User: The target is the head decoration protein from Hyphomicrobiales.

Target sequence: MPMAVFKTTRPNQVSDLVKRELDPELGREVFTLLGGVGTPRTVRLGTPLGRIAASGALAVVAAAVAGNTGNGTLTLANPAFGTGVKVGDYAVTCSVGGADGTSKFRVEDPDGVVVGTATGGAAFSKAVRFTIAGGATAFAVGDTFTVTVSQGVGADDGKVKEWDPTAIDGTQHIWGFSIREVTAAVGVDNTTDGLAIRRLSVLRAGAILWPTAATDAQKAAAIARIDERLALAIRT

Starting minibinder: RKKKINKKEWKELKKSFKELYKEFKKDGSEDSKEDFEILKELFFKHAKKYDPPPNIEEFKEELKKYMDKEKFFKQ

Here is the predicted structure of the unmutated complex.
Amino acid sequence: MPMAVFKTTRPNQVSDLVKRELDPELGREVFTLLGGVGTPRTVRLGTPLGRIAASGALAVVAAAVAGNTGNGTLTLANPAFGTGVKVGDYAVTCSVGGADGTSKFRVEDPDGVVVGTATGGAAFSKAVRFTIAGGATAFAVGDTFTVTVSQGVGADDGKVKEWDPTAIDGTQHIWGFSIREVTAAVGVDNTTDGLAIRRLSVLRAGAILWPTAATDAQKAAAIARIDERLALAIRT
Amino acid sequence: RKKKINKKEWKELKKSFKELYKEFKKDGSEDSKEDFEILKELFFKHAKKYDPPPNIEEFKEELKKYMDKEKFFKQ
Repeated sequence: MPMAVFKTTRPNQVSDLVKRELDPELGREVFTLLGGVGTPRTVRLGTPLGRIAASGALAVVAAAVAGNTGNGTLTLANPAFGTGVKVGDYAVTCSVGGADGTSKFRVEDPDGVVVGTATGGAAFSKAVRFTIAGGATAFAVGDTFTVTVSQGVGADDGKVKEWDPTAIDGTQHIWGFSIREVTAAVGVDNTTDGLAIRRLSVLRAGAILWPTAATDAQKAAAIARIDERLALAIRT
Repeated sequence: RKKKINKKEWKELKKSFKELYKEFKKDGSEDSKEDFEILKELFFKHAKKYDPPPNIEEFKEELKKYMDKEKFFKQ
């Protein structure tokens, strides 16, 4: 059935959306509504919801491997990463020993793929970014640094907002449907009022408040994912 | 990440199914029968998230015995 032919009615009570519930205690879930950006954020009974899945900044740390011959240092740039960076350990291994200008270091990504060769004393600026400086003892072949890239925990991880099929923060996937009207002021999360139907329920198709910008293809894909991933059913 | 189902949760789920079955039997409509079957399927889909998963076949047999014993389809 094309979604564009549904006669959507704005639901004003839970039974307008939720046709059947197996167990409200297991089927319903509280949520924190992310604070508004520029304007207050409001979700209504029947609004599809997305959950923010990892919004933290990348963190980069570097360390010399124990047992290096050379006592030089690796200093991270700011920012320490660029386009194409992968989460995991980059290995920075001396391939030509010597002083700055002479020393060479092979840079391998977490999958073991060579991403470039760094020269001591010169900035290396690829997916990871740093400068290696020689110390009193010159680098020898085999001397290694590890540059570790990790995904930080974002302040908004686990918070909820409207489903947005174009998002990349996890809210492109339907997490559940709001069974309350909930407003979060600009910059202030609403931590007390969010309640969603998440599982073990039959929902009325006509009461779902799809975003007006969502295409039929996006809605169909969302429904297919619900059928695959969630224990929710949507009936006409 | 899967979670363990506790004794209390399992007991409440079984109770919820029995109550729902009584409600749908009282209604008797084809629509209610379809909703009941859908909810059973959703339950079994959700139960896969537990580690260890509950014994689905044992639960199906318990539910079948309950439905037969209550004679809900008599006129």

Advisor: However plausible, the structures and binding effects described here are predictions, not measurements.

User: The binder's D31 forms salt bridges with target K19 and R235. In which direction does D31N push binding?

Advisor: Sharply downward, by prediction, and no reliable pose emerges. Asparagine is about the size of aspartate but neutral, so the negative charge is probably what matters beside these two basic residues.

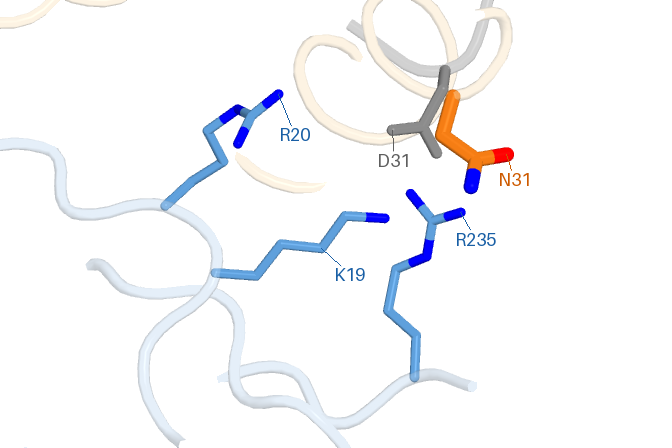
D31N is shown near target K19, R20 and R235, with the old side chain gray, the new one orange and target residues blue. These views use one predicted model apiece and draw its polar contacts as dashes; the text counts only contacts that most of the models share.

User: Binder L42 rests against target L200, A231, L232 and A233. What does L42F do to the strength of the complex?

Advisor: It is predicted to weaken it greatly. The binder shifts, with F42 now meeting target L22, D23, L26 and L200, while binder E9, L20 and I38 lose contacts. The ring seems too bulky for leucine's niche.

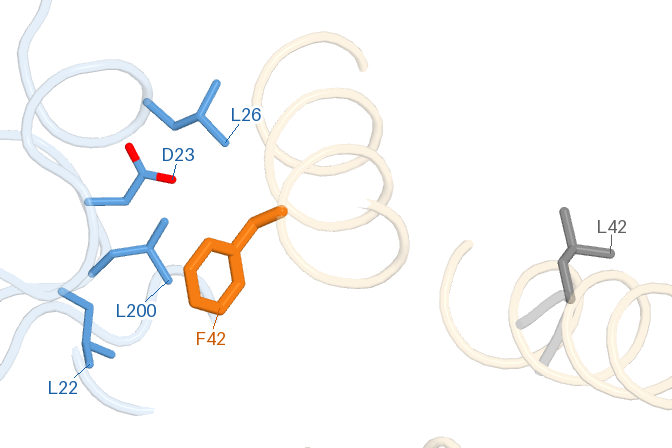
L42F is shown with target L22, D23, L26 and L200, the old binder overlaid on the new pose.

User: Binder F24 touches target R20, and binder E34 has a salt bridge to target R235. How would binding shift with F24E and E34W?

Advisor: It is expected to weaken considerably. Without a trustworthy pose, contacts cannot explain the loss, and neither change can be singled out.

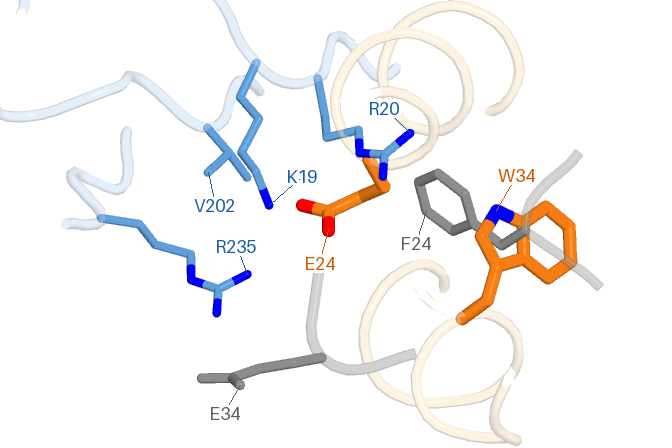
F24E and E34W are overlaid on the earlier pose, near target K19, R20, V202 and R235.

User: Binder S16 lies against target L22 and D23, while binder D35 pairs with target K19, R20 and R235. Would a variant with S16D and D35F be preferred over the running best?

Advisor: No, the starting design is predicted to bind far better. The variant cannot be placed reliably. Removing an acid from the basic cluster could hurt, as could adding one beside target D23.

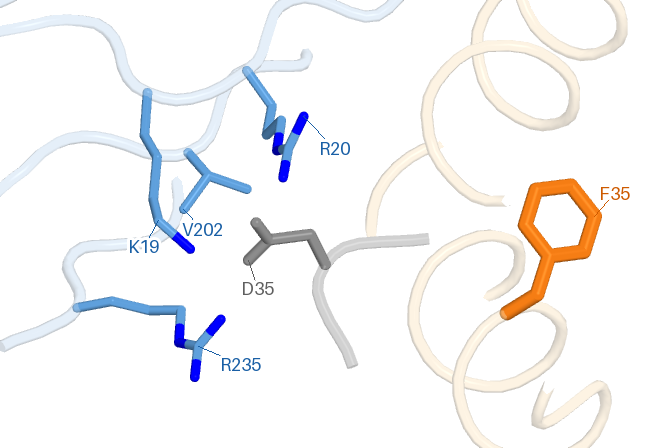
D35F is overlaid on the earlier pose, near target K19, R20, V202 and R235.

User: Binder L20 touches target L22, and binder E34 pairs with target R235. What happens to binding with L20R and E34D?

Advisor: Predicted binding stays about level, so the starting design remains the running best. R20 of the binder still touches target L22 and hydrogen bonds to its backbone, while D34 keeps the salt bridge. Both seem to cover their predecessors' roles.

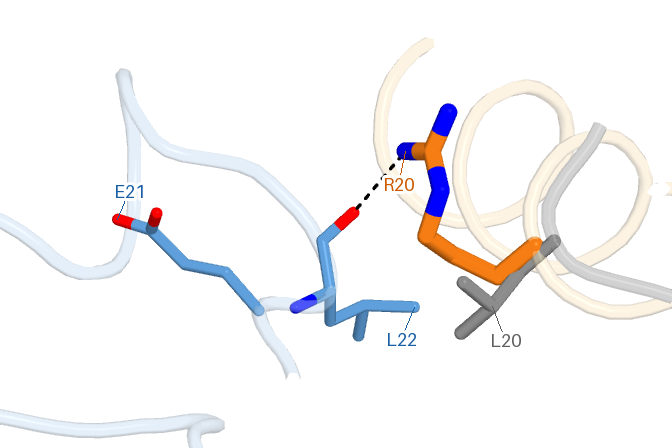
L20R is shown beside target E21 and L22.

User: L39, on the binder's second helix, contacts target S201 and V202. Is L39M better, worse or a tie?

Advisor: Better, as modelled, and it becomes the running best. M39 keeps those partners and also reaches target R20, E21, L22 and L200, although binder E9 and F43 lose contacts. The longer, flexible side chain probably fills the space between these two target segments more fully.

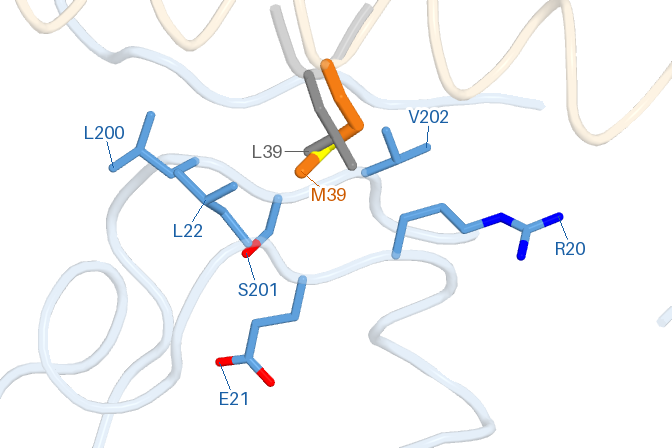
L39M is shown among target R20, E21, L22, L200, S201 and V202.

User: Binder L20, I38 and H46 now touch target L22, V202 and L200 respectively, and binder R1 has no lasting partner. Which way do R1I, L20H, I38V and H46M push binding?

Advisor: Downward, in the prediction. H20 hydrogen bonds to the backbone of target E21, V38 meets target R235, and M46 contacts target R199, L200 and A231; I1 stays free. Elsewhere, binder S16 and D31 lose polar links to target D23 and R20. Those losses may outweigh the gains, but no single change can be blamed.

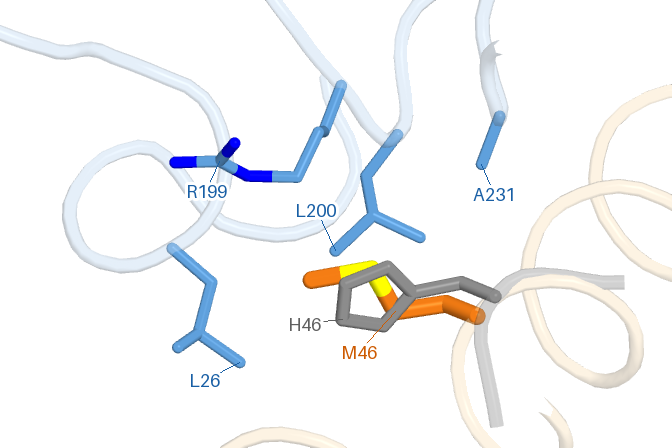
H46M is shown with target L26, R199, L200 and A231.

User: Binder S16 touches target L22 and hydrogen bonds to target D23, while binder F43 only grazes target L22 and L200. What do S16N and F43L do to the complex?

Advisor: They are predicted to strengthen it, and both join M39 in the running best. N16 keeps the bond to target D23 and adds one to the backbone of target L22, whose side chain now meets binder L43 and L13. The amide's reach and leucine's smaller bulk may both help.

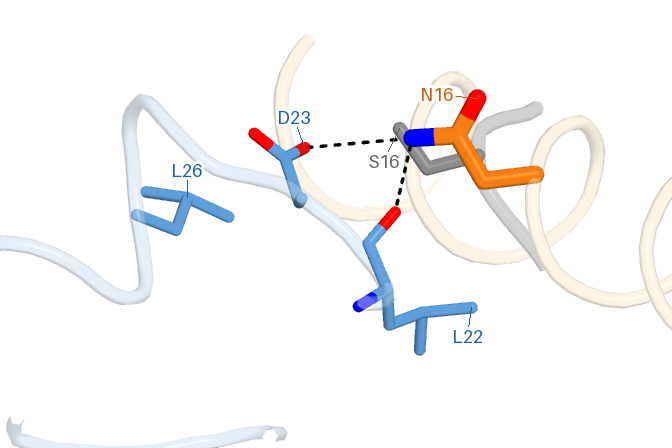
S16N is shown with target L22, D23 and L26.

User: Binder L20 grazes target R20, I38 touches target R235, L42 sits against target L200 and A231 through A233, and K49 bonds to the backbone of target R229. How would binding shift with L20I, I38L, L42F and K49I?

Advisor: Computed binding falls steeply. I20 meets target L22, L38 spreads to target V202 and A233, and F42 keeps leucine's partners. However, I49 loses the hydrogen bond and M39 leaves target L200. L42F is a reasonable suspect, given its result alone, though the others may contribute.

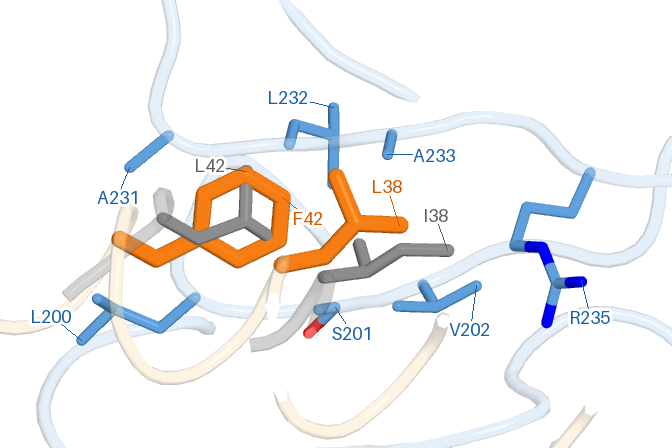
L42F and I38L are shown with target L200, V202, A231, L232, A233 and R235.

User: L13, on the binder's first helix, nestles against target L22, D23, L26 and L200. Would L13N be preferred over the running best?

Advisor: No, its predicted binding is much weaker. N13 only brushes target L22 and L26, and target L22 also loses its backbone bond with binder N16 and its contact with binder L43. A polar amide apparently cannot anchor this leucine-rich patch.

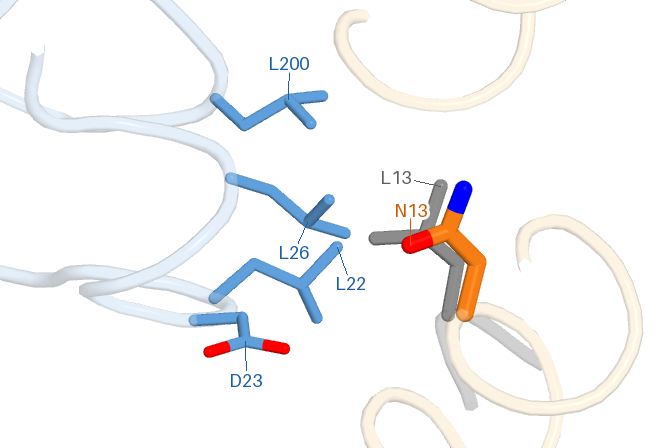
L13N is shown with target L22, D23, L26 and L200.

User: Binder E34 pairs with target R235, and binder D35 with target K19, R20 and R235. What happens to binding with E34Q and D35G?

Advisor: It is expected to drop sharply. The binder takes a different pose, in which neither position holds the target. Losing both charges probably releases the basic cluster, and glycine may also loosen the helix.

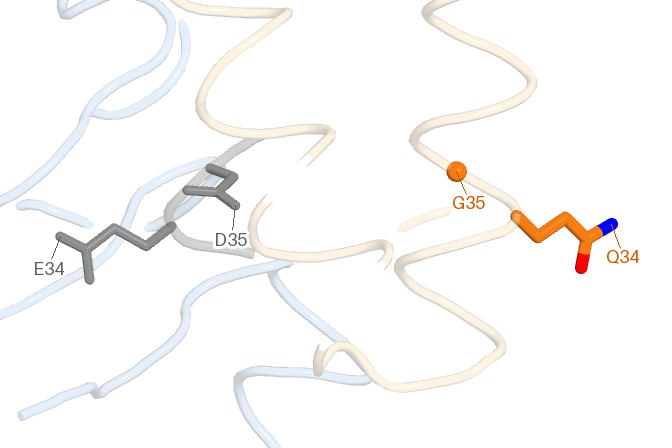
D35G and E34Q are shown with the old binder overlaid on the new pose and no target residue near enough to draw.

User: Binder L13 covers the target patch around L22 and L26, and binder L42 the one around L200 and A231. Is L13G with L42G better, worse or a tie?

Advisor: Far worse, by prediction, with no dependable pose. Glycine has no side chain, so both hydrophobic anchors vanish, and both helices may become less stable.

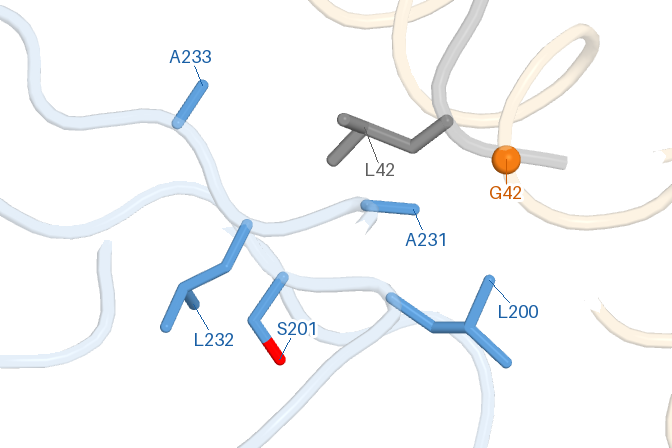
L42G is shown with target L200, S201, A231, L232 and A233.

User: With binder E34 paired to target R235 and binder L42 in that same niche, in which direction do E34L and L42N push binding?

Advisor: Hardly anywhere, as computed, so neither is kept. L34 touches target R235 without a salt bridge. N42 contacts target L200 and A231 and hydrogen bonds to the backbones of target S201 and A231, while binder K45 gains a salt bridge to target D227. These polar links may offset what is lost.

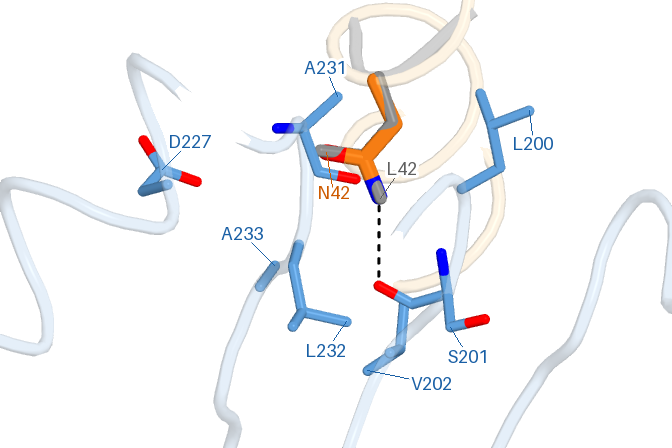
L42N is shown with target L200, S201, D227, A231, L232 and A233.

User: Binder E12 skims target D23, F17 touches target L22, F24 now lacks a regular partner, and E34 pairs with target R235. What do E12R, F17L, F24Y and E34I do to the complex?

Advisor: They strengthen it in the prediction, and all four enter the running best. R12 forms salt bridges with target D23 and E25, L17 keeps target L22, I34 leans on target R235, and Y24 stays free. Trading an acid for a base beside two target acids is a plausible reason, though no variant isolates it.

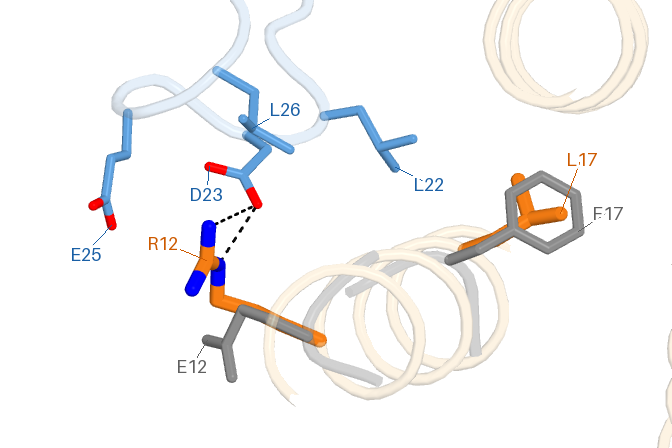
E12R and F17L are shown with target L22, D23, E25 and L26.

User: Binder H46 touches target L200, and binder E19 has no stable contact. How would binding shift with E19D and H46F?

Advisor: It is predicted to weaken. F46 reaches target L26, R199 and L200, D19 stays unengaged, and binder L17 loses target L22. The larger ring may disturb nearby packing even as it adds contacts.

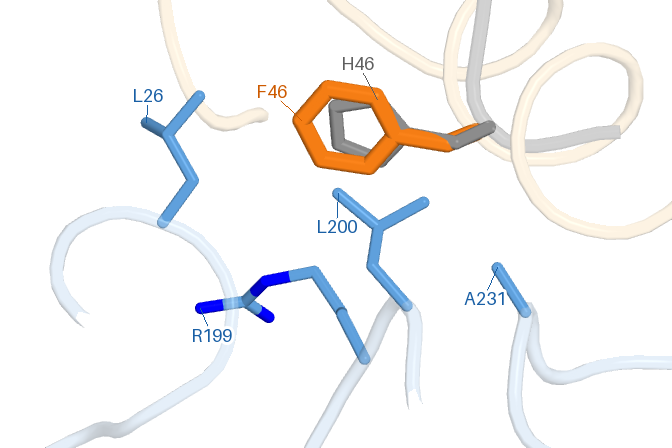
H46F is shown with target L26, R199, L200 and A231.

User: Suppose H46F, beside target L200, comes with K69E, at a third-helix position without a target partner. Would that be preferred over the running best?

Advisor: No, the running best is expected to bind better. F46 makes the same contacts as before, and E69 makes no lasting ones. Two losses sharing H46F point toward that change, although the contacts do not show why.

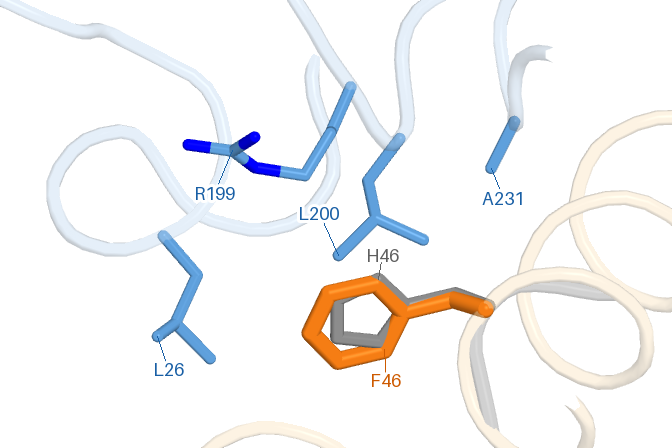
H46F in this variant is shown beside target L26, R199, L200 and A231.

User: Binder E9 touches target L26, while binder E19 is unengaged. What happens to binding with E9D and E19D?

Advisor: Modelled binding stays about the same, and the running best stands. D9 still touches target L26 and lies near the like charge of target E25, apparently at little cost. D19 remains free, suggesting that E19D matters little.

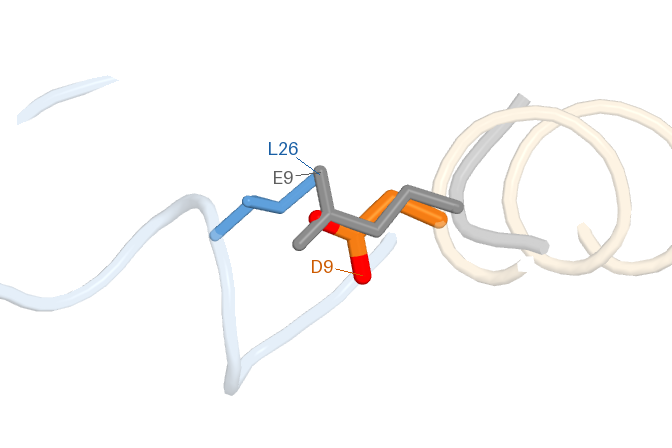
E9D is shown beside target L26.

User: Neither binder E19 nor D51, in a binder loop, holds the target steadily. Is E19D with D51G better, worse or a tie?

Advisor: Worse, by prediction. Neither new residue engages the target, so direct contacts do not explain it. Since E19D seems tolerated, extra loop flexibility from glycine is one possibility.

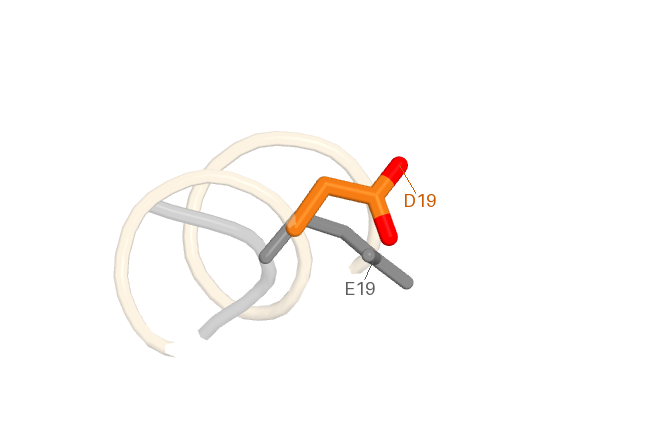
E19D is shown with no target residue near enough to draw.

User: Which design is best overall?

Advisor: The one carrying E12R, S16N, F17L, F24Y, E34I, L39M and F43L. It is predicted to bind far better than the start, with a confidently modelled interface.

Final sequence: RKKKINKKEWKRLKKNLKELYKEYKKDGSEDSKIDFEIMKELLFKHAKKYDPPPNIEEFKEELKKYMDKEKFFKQ

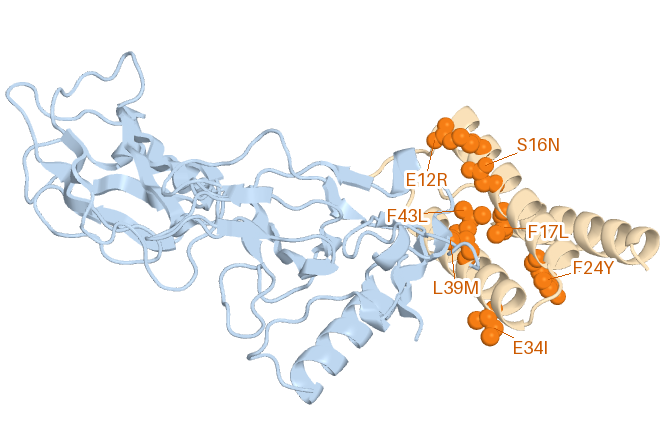
The whole final complex shows the target in pale blue, the binder in pale orange and side chains differing from the start as orange spheres.

User: What does this target want from a binder?

Advisor: The predictions favor a hydrophobic center with complementary charges at its edges. Binder L13, L17 and L43 gather around target L22, flexible M39 spans from there to target L200, and L42 fits against target A231 through A233. An amide at binder position 16 can reach the target backbone.

They also favor acids at binder positions 31 and 35, facing the target's K19, R20 and R235 cluster, and probably a base at position 12, facing target D23 and E25. Binder position 34 can do without its charge.

They argue against neutralizing binder D31, stripping the acid from position 35, making position 13 polar, putting phenylalanine at 42 or probably 46, and replacing the anchoring leucines with glycine.